# Fitting a minibinder to a Mycobacteroides ESAT-6-like protein

A lone tryptophan sits in a loop at one end of the binding site on this target, an ESAT-6-like protein from Mycobacteroides. The rest of the site is mostly helical, with hydrophobic side chains flanked by charged ones. Every structure and every conclusion about binding here is computed, and none is measured.

Target sequence: MEQDLGAIVKAESDINGRHDELSTLTTRLQNECESVPHSVWQGGARQSFDQAVARLHDEMRKTNQSLAQIAEVMQGNRKHVEEEIANQQQSIGGIAN

Starting binder, 88 residues: PSKEEIREDLEKLKEFAEKYRNGKMTEEDRKELIELLKRLKERYPDERILVILFEVILLFMEAGDDKFKNVVNAAFAFIFGILEEMAQ

Here is the predicted structure of the unmutated complex.
Amino acid sequence: MEQDLGAIVKAESDINGRHDELSTLTTRLQNECESVPHSVWQGGARQSFDQAVARLHDEMRKTNQSLAQIAEVMQGNRKHVEEEIANQQQSIGGIAN
Amino acid sequence: PSKEEIREDLEKLKEFAEKYRNGKMTEEDRKELIELLKRLKERYPDERILVILFEVILLFMEAGDDKFKNVVNAAFAFIFGILEEMAQ
């Protein structure tokens, strides 16, 4: 039971960490791409660059939304397991007299 | 890095991207890609966008997470566009 809760807590922490790291990378990417002058990338190459930025940013946003949803589910599972452990400990204490 | 070194890096990354897209990446391939990406960060330290893109792929490779292939594939495609322009 304690090992099951530990695994859930670790999985929740790993998902939250990944969400936070990807969010940071998303902000860094946006800042760096916005700072690239049109003189560096021009014409068709600039259009391809802008499309790649937009596509990757969209996929990063979708992935972060999924990670946040997964983290919410894991938080709910953790709280449910904590409640079951507390109920079982109360039950075991009554039996052991 | 020279234009020929850039082309070599591009070819290596394309081989890994193909394996990843087709679900054929072994655990050894994953470890090799992680090591390659870490070396590439050192080879292109002033290419800030490339470094961020390498870090995006590393995030999912080091986690062992295959559920988010679209973001990894998009990062590969962006890297290829940048490296192709630099090698021209």
């Amino acid at each position: 039971m304690e090992q099951d809760l530990g695994a859930i807590v670790k999985a929740e922490s790993d998902i939250n960490g990944r969400h936070d790291e990807l969010s940071t990378l998303t902000t860094r990417l946006q800042n760096e791409c916005e700072s690239v002058p049109h003189s560096v990338w021009q014409g068709g190459a600039r259009q391809s660059f802008d499309q790649a930025v937009a596509r990757l940013h969209d996929e990063m946003r979708k992935t972060n939304q999924s990670l946040a949803q997964i983290a919410e589910v894991m938080q709910g599972n953790r709280k449910h397991v904590e409640e079951e452990i507390a109920n079982q400990q109360q039950s075991i204490g009554g039996i052991a007299n | 890095p020279s234009k020929e070194e850039i082309r070599e890096d591009l070819e290596k990354l394309k081989e890994f991207a193909e394996k990843y897209r087709n679900g054929k990446m072994t655990e050894e391939d994953r470890k090799e890609l992680i090591e390659l990406l870490k070396r590439l960060k050192e080879r292109y330290p002033d290419e800030r966008i490339l470094v961020i893109l390498f870090e995006v792929i590393l995030l999912f490779m080091e986690a062992g997470d295959d559920k988010f292939k679209n973001v990894v594939n998009a990062a590969f495609a962006f890297i290829f566009g940048i490296l192709e322009e630099m090698a021209q």

The binder meets the target through its helices 3 and 4 and the loop between them. Each round mutates the best design so far, called the reference, and is compared with it. Mutations always refer to the binder.

## Round 1: E55D and F60L

What happens when two helix 3 side chains shrink?

Prediction: Affinity decreases sharply. In the reference, binder Glu55 lies against target Leu25 and forms a salt bridge with target Arg28, while binder Phe60 contacts target Arg18, Leu22 and Thr63. The mutant cannot be placed reliably on the target. Aspartate keeps the charge with less reach, and leucine offers less surface than a ring, so either could be responsible.

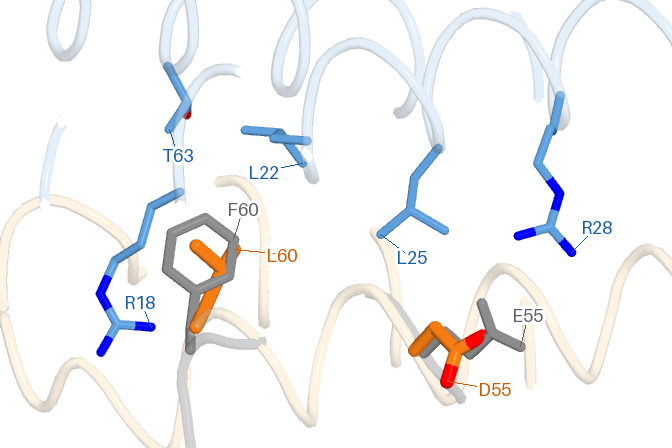
E55D and F60L near target Arg18, Leu22 and Arg28, with old side chains gray, new ones orange and target residues blue. Dashes in these pictures mark polar contacts in a single prediction; the discussion ignores those that don't recur across predictions.

## Round 2: L53F and V56S

Does helix 3 accept a new ring and a small polar residue?

Prediction: This pair is expected to hurt badly. Binder Leu53 only grazes target Leu29 and Leu56 in the reference, and binder Val56 rests on target Leu25. No dependable binding arrangement emerges for the mutant. The ring may crowd the interface, or serine may be a poor partner for leucine.

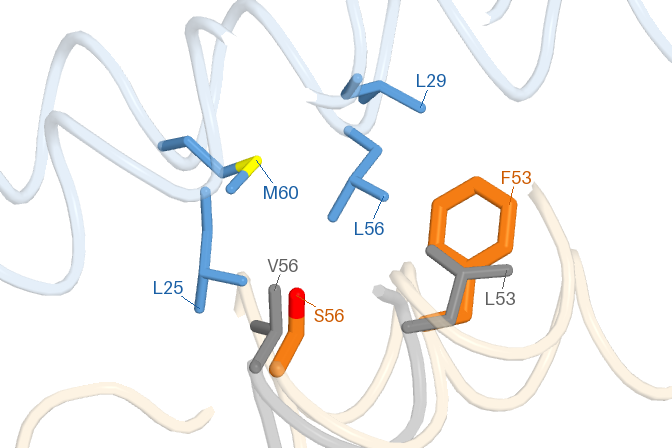
L53F and V56S with target Leu25, Leu29, Leu56 and Met60.

## Round 3: V71L and F78L

How do two leucines fare in helix 4?

Prediction: Affinity increases, and this design becomes the reference. Binder Leu71 keeps valine's contacts with target Glu59, Met60 and Thr63 and also reaches target Leu22. Binder Leu78 stays against target Phe49, Ala52 and Val53 but gives up target Leu56, and binder Ile49 loses target Phe49. The longer side chain at 71 may fill spare hydrophobic space, though neither mutation is tested alone.

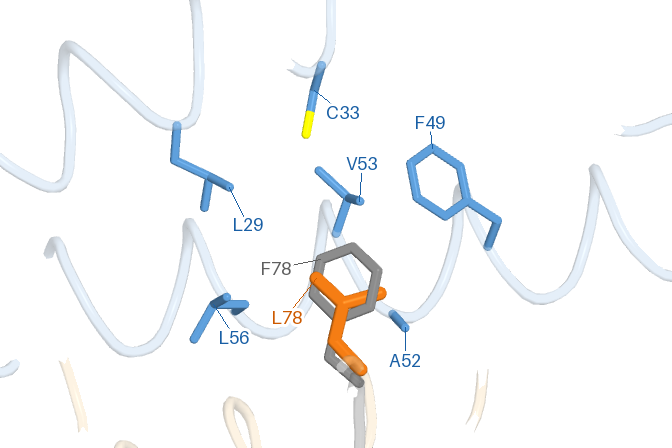
F78L with target Phe49, Ala52, Val53 and Leu56.

## Round 4: L59M and D65W

What follows from methionine in helix 3 and tryptophan in the loop?

Prediction: These mutations are expected to hurt. Like leucine, binder Met59 contacts target Arg18, Glu21 and Leu22. Binder Trp65 lies against target Ile15, Arg18 and Leu67 but cannot make aspartate's salt bridge to that arginine. Binder Phe60 also loses target Arg18 and Leu22. The new nonpolar contacts apparently fail to repay these losses.

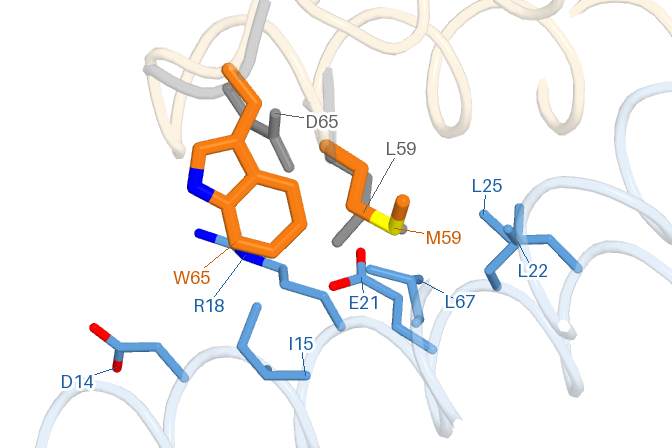
L59M and D65W with target Ile15, Arg18, Glu21, Leu22 and Leu67.

## Round 5: L59I and E85G

What if a leucine becomes its isomer and a glutamate becomes glycine?

Prediction: Affinity falls. Binder Ile59 adds target Leu25 to leucine's contacts, and target Leu22 gains binder Val56 while losing binder Phe60. At the other end, binder Glu85 and Ile82 both touch target Trp41 in the reference, and both contacts disappear. Glycine has no side chain and tends to loosen helices, which may leave the tryptophan uncovered.

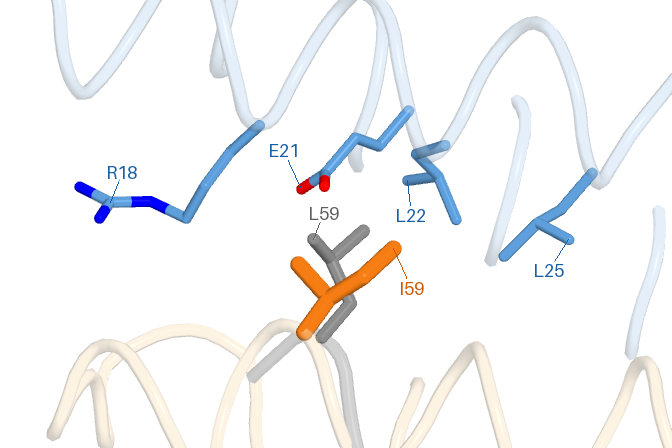
L59I with target Arg18, Glu21, Leu22 and Leu25.

## Round 6: E5Q

Does removing a charge from helix 1 matter?

Prediction: Affinity is essentially unchanged, and the reference stays. Neither glutamate nor glutamine at binder position 5 makes a lasting contact with the target, which probably explains the indifference.

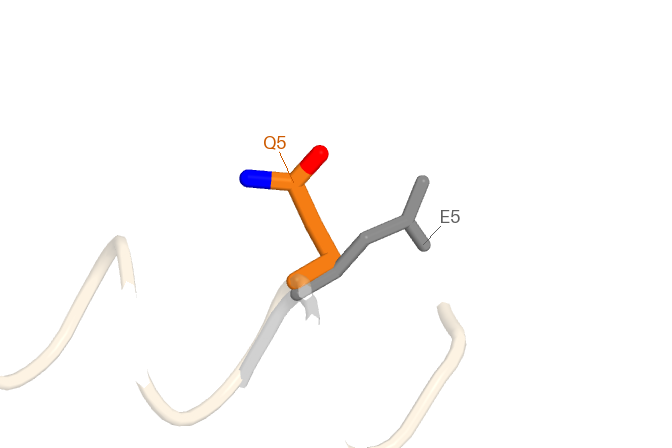
E5Q, with no target residue close enough to be drawn.

## Round 7: I49L and F68W

How does the binder respond to shifted branching in helix 3 and a larger ring in the loop?

Prediction: The combination is expected to hurt. Binder Leu49 keeps target Cys33 but exchanges target Glu32 for Phe49. Binder Trp68 retains phenylalanine's contacts with target Thr63, Ser66 and Leu67 and extends to target Ile70. Touching more of the target is not enough here, and the shift at 49 may be the cost.

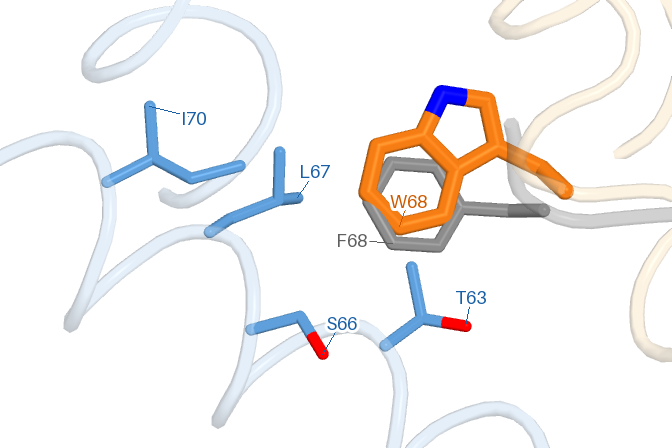
F68W with target Thr63, Ser66, Leu67 and Ile70.

## Round 8: V56P and F60W

What do proline and tryptophan do within helix 3?

Prediction: Affinity decreases. Binder Pro56 hardly reaches target Leu25, valine's partner. Binder Trp60 keeps target Arg18 and Thr63 but loses target Leu22, as does binder Leu59. The salt bridge from binder Glu55 to target Arg28 breaks, although binder Leu53 gains target Leu29. Proline lacks a backbone hydrogen bond donor and may distort the helix, and the larger ring could also displace it.

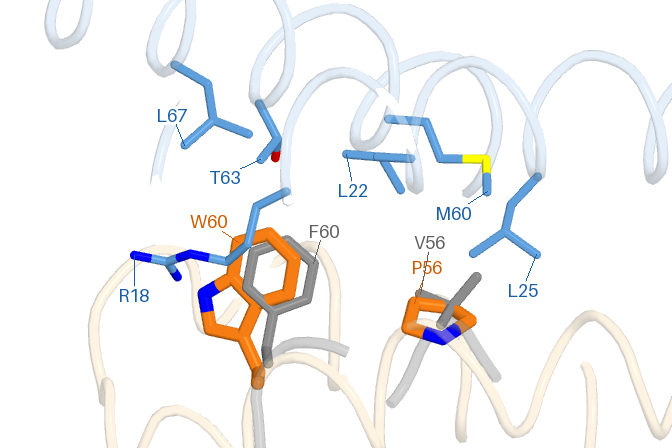
V56P and F60W with target Arg18, Leu22, Leu25 and Thr63.

## Round 9: V56Q and F60I

How do glutamine and isoleucine compare at those positions?

Prediction: Affinity drops steeply. The mutant has no trustworthy modelled position, so its contacts cannot be read. Glutamine puts a polar amide where binder Val56 meets target Leu25, and isoleucine removes the ring that spans target Arg18, Leu22 and Thr63. Either could spoil the fit.

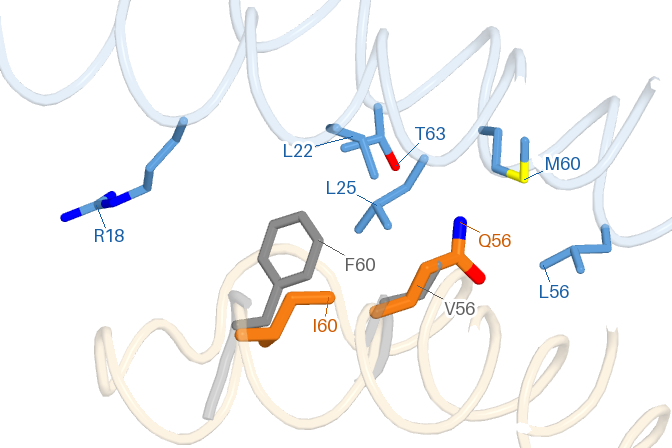
V56Q and F60I with target Arg18, Leu22, Leu25 and Thr63.

## Round 10: L71F

What does an aromatic ring do at position 71?

Prediction: This single mutation is expected to hurt severely. Binder Leu71 nestles among target Leu22, Glu59, Met60 and Thr63, whereas the phenylalanine variant finds no convincing placement. Valine and leucine are both accommodated, so the space probably suits an aliphatic side chain and is too tight for a rigid ring.

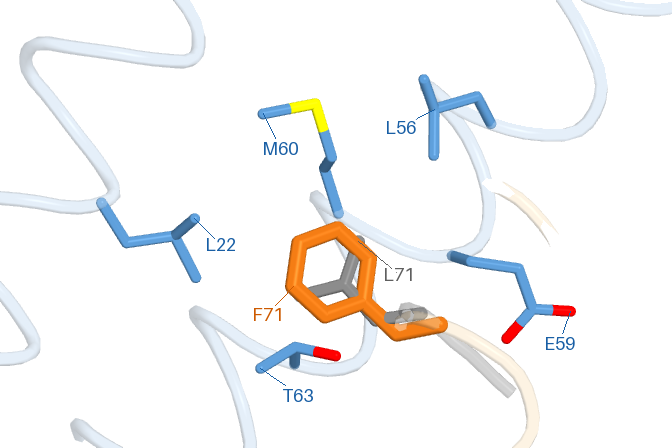
L71F with target Leu22, Glu59, Met60 and Thr63.

## Round 11: I49V and A63L

What if one helix 3 residue shrinks while another grows?

Prediction: Affinity goes down. Binder Val49 keeps isoleucine's contacts with target Glu32 and Cys33, and binder Leu63, like alanine, only brushes target Arg18. That arginine, however, loses both binder Phe60 and its salt bridge with binder Asp65. Binder Phe60 gains target Leu67, while binder Phe68 loses target Ser66. Bulk at 63 may disturb its neighbours.

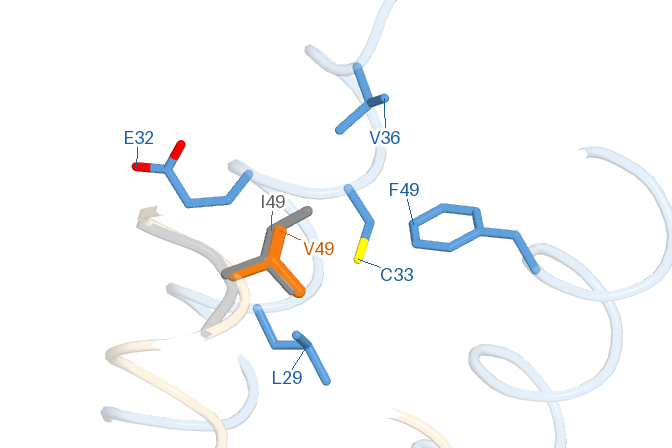
I49V with target Leu29, Glu32, Cys33, Val36 and Phe49.

## Round 12: A74S

What does adding a hydroxyl to helix 4 change?

Prediction: The mutation is expected to help, and Ser74 joins the reference. Alanine and serine both sit against target Leu56, so the contacts do not explain the gain. Serine remains small, and no new hydrogen bond to the target is evident.

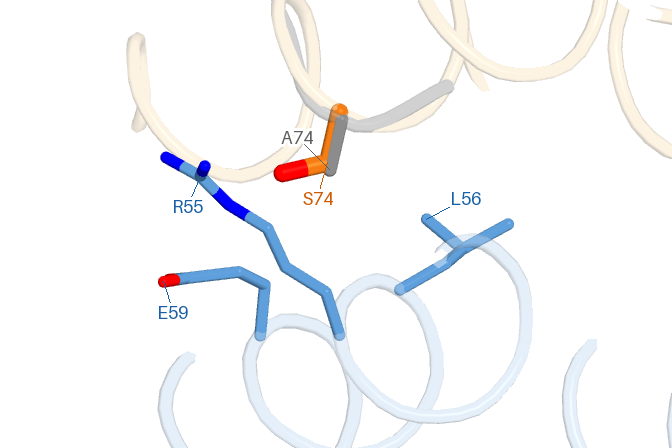
A74S with target Arg55, Leu56 and Glu59.

## Round 13: V56I and L59I

How does helix 3 fare with two more isoleucines?

Prediction: Affinity decreases greatly. Binder Ile56 extends beyond target Leu25 to Leu22 and Met60. Binder Ile59 keeps target Arg18 and Glu21 but loses Leu22. Binder Phe60 separates from target Arg18 and Leu22, and binder Asn70 from target Glu59. The new side chains may gain local contact at the expense of the surrounding fit.

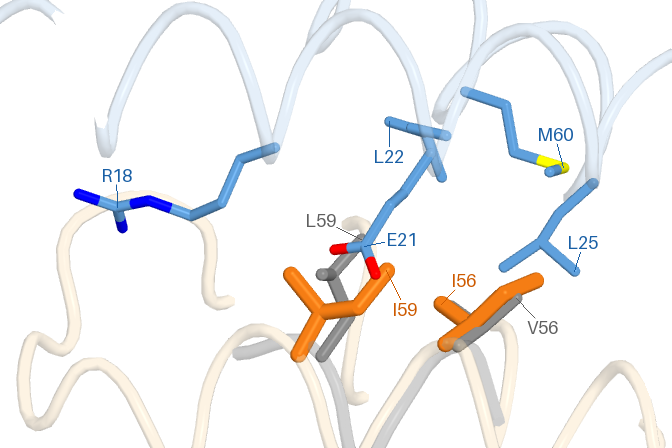
V56I and L59I with target Arg18, Glu21, Leu22, Leu25 and Met60.

## Round 14: I49L

What does leucine at 49 do by itself?

Prediction: A large decrease in affinity follows. Binder Leu49 leaves target Glu32 and Cys33 for target Phe49, and binder Ile52 loses target Leu25. Isoleucine and valine both branch next to the backbone and both keep the original contacts, so that shape seems to matter. This mutation could also account for the loss in round 7.

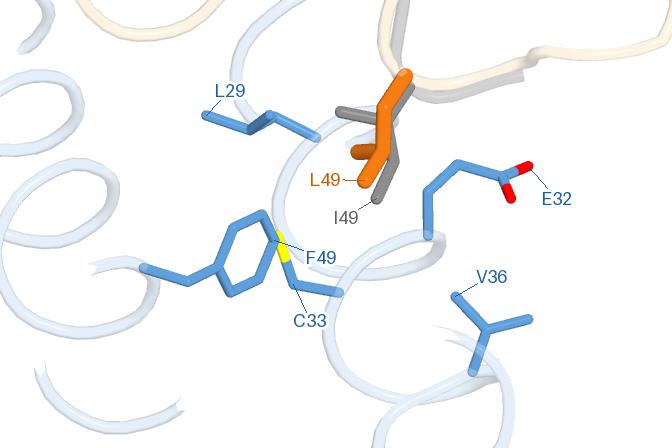
I49L with target Glu32, Cys33 and Phe49.

## Round 15: I52T and A63Y

What comes of threonine and tyrosine in helix 3?

Prediction: Together they are expected to hurt. Binder Ile52 lies against target Leu25, Arg28, Leu29 and Glu32. Threonine keeps the leucines and hydrogen bonds to the charged pair. Binder Tyr63 loses alanine's contact with target Arg18, and binder Arg48 approaches the like charge of target Arg28. As in round 11, binder Phe60 loses target Arg18 and binder Phe68 loses target Ser66, again casting suspicion on bulk at 63.

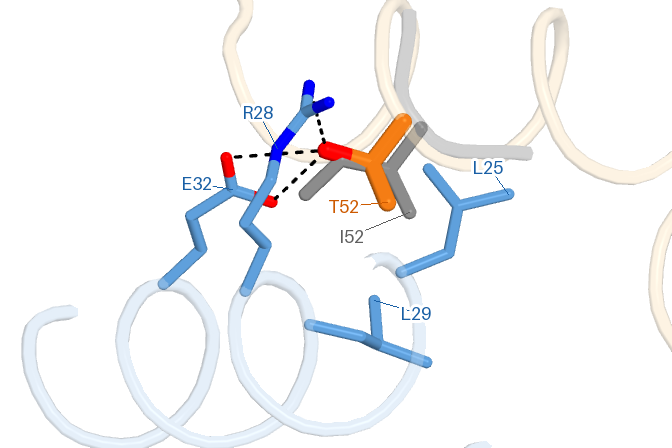
I52T with target Leu25, Arg28, Leu29 and Glu32.

## Round 16: I52T and G81V

How does the same threonine fare alongside a valine in helix 4?

Prediction: Affinity increases, and both mutations enter the reference. Binder Thr52 again hydrogen bonds to target Arg28 and Glu32, keeping target Leu29 but not Leu25. Binder Leu53 also settles against target Leu29. Where glycine scarcely reaches target Trp41, binder Val81 contacts it along with target Ser48 and Phe49, plausibly filling a gap. Because threonine appears in both a losing and a winning pair, its own contribution is uncertain.

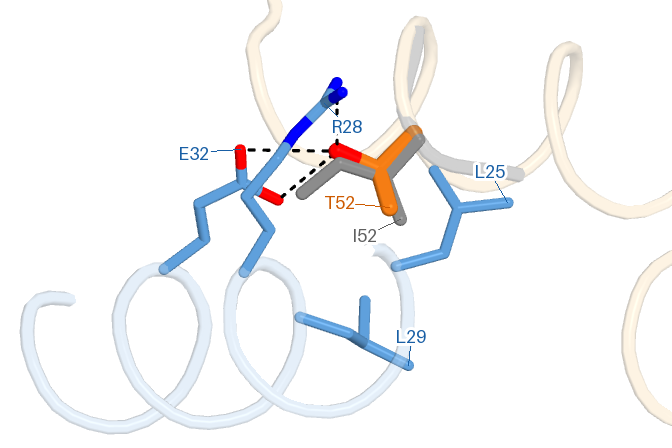
I52T with target Leu25, Arg28, Leu29 and Glu32.

## Round 17: L59Y and I82V

What is the effect of a ring at 59 and a shorter side chain at 82?

Prediction: Affinity falls a long way. Binder Tyr59 hydrogen bonds to the backbone of target Arg18 and still touches Arg18 and Glu21, but loses leucine's contact with target Leu22. Binder Phe60 loses target Arg18. Since binder Val82 retains isoleucine's contacts with target Trp41 and Phe49, tyrosine is the likelier cause.

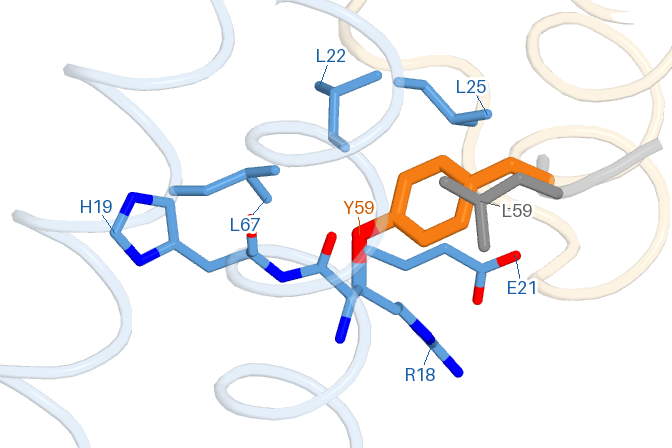
L59Y with target Arg18, Glu21, Leu22 and Leu25.

## Round 18: R48W and V51Q

What happens with tryptophan at 48 and glutamine at 51?

Prediction: These changes are expected to hurt. Binder Trp48 touches target Glu32 as arginine does, and binder Gln51, like valine, only skims target Arg28. Binder Thr52 gains target Leu25, while binder Leu53 loses target Leu29. The contacts explain little, though removing a positive charge beside a glutamate may contribute.

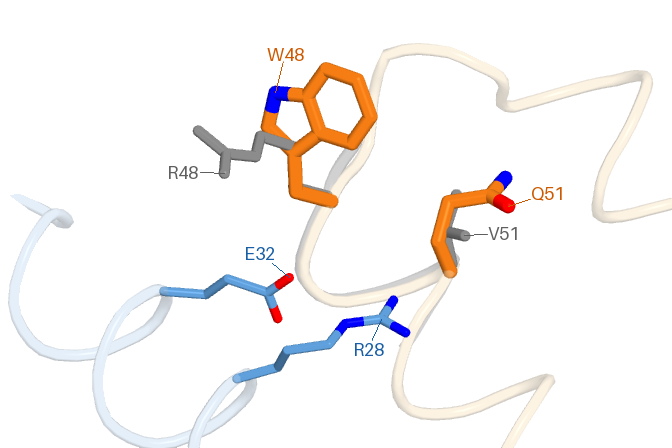
R48W and V51Q with target Arg28 and Glu32.

## Round 19: F60L and F68Y

How does the binder respond when two phenylalanines are replaced?

Prediction: Affinity decreases sharply. Binder Leu60 loses target Arg18 and Thr63 and only grazes Leu22. Binder Tyr68 keeps target Thr63 but loses Ser66 and Leu67, and the salt bridge from binder Asp65 to target Arg18 disappears. The smaller side chain and the added hydroxyl may each loosen this end of the interface.

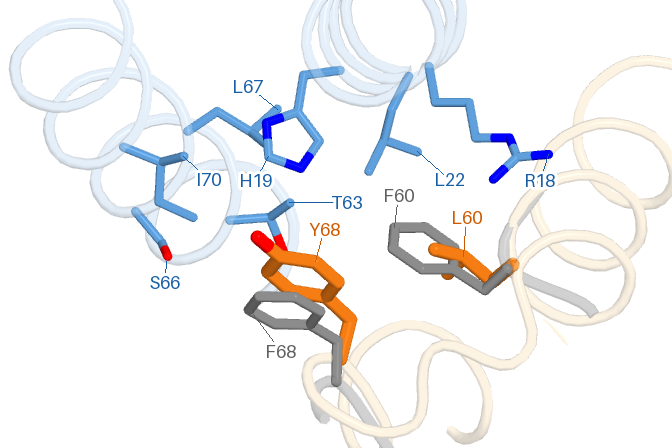
F60L and F68Y with target Arg18, Leu22, Thr63, Ser66 and Leu67.

## The final design

The best design comes from round 16 and carries I52T, V71L, A74S, F78L and G81V. Its predicted affinity is far higher than that of the starting binder, and its interface is modelled with confidence.

Final sequence: PSKEEIREDLEKLKEFAEKYRNGKMTEEDRKELIELLKRLKERYPDERILVTLFEVILLFMEAGDDKFKNLVNSAFALIFVILEEMAQ

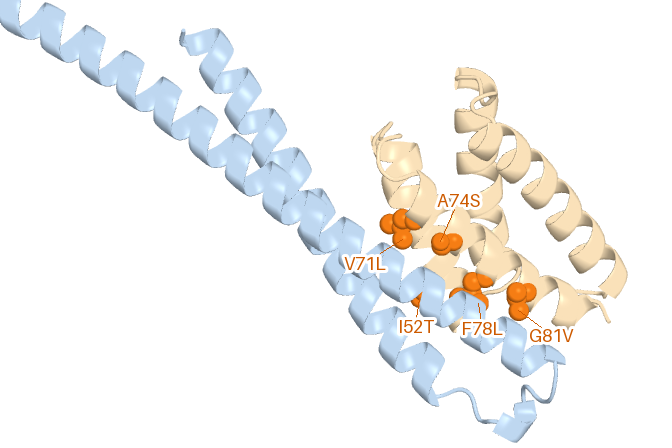
The final complex, with the target pale blue, the binder pale orange and side chains that differ from the start as orange spheres.

## What this target wants

The predictions favor close-fitting hydrophobic side chains along the centre of the site. On binder helix 4, that means Leu71 against target Leu22 and Met60, Leu78 against target Phe49 and Val53, and Val81, Ile82 and Glu85 covering target Trp41. Small Ser74 is preferred to alanine beside target Leu56.

On helix 3 and the loop, they favor keeping binder Ile49 against target Glu32 and Cys33, Val56 against target Leu25, Leu59 and Phe60 around target Leu22, and Phe68 against target Leu67. Every replacement at 56, 59, 60 or 68 is predicted to bind less well, though always alongside another mutation.

Along the charged edge, the favored design offers complementary partners: binder Asp65 for target Arg18, binder Glu55 for target Arg28, and binder Thr52 hydrogen bonding to target Arg28 and Glu32.

The clearest things to avoid are phenylalanine at binder position 71 and leucine at 49, each sharply unfavorable alone. Paired mutations also argue against bulk at 63, glycine at 85, and new contacts gained at the cost of those around target Arg18 and Leu22.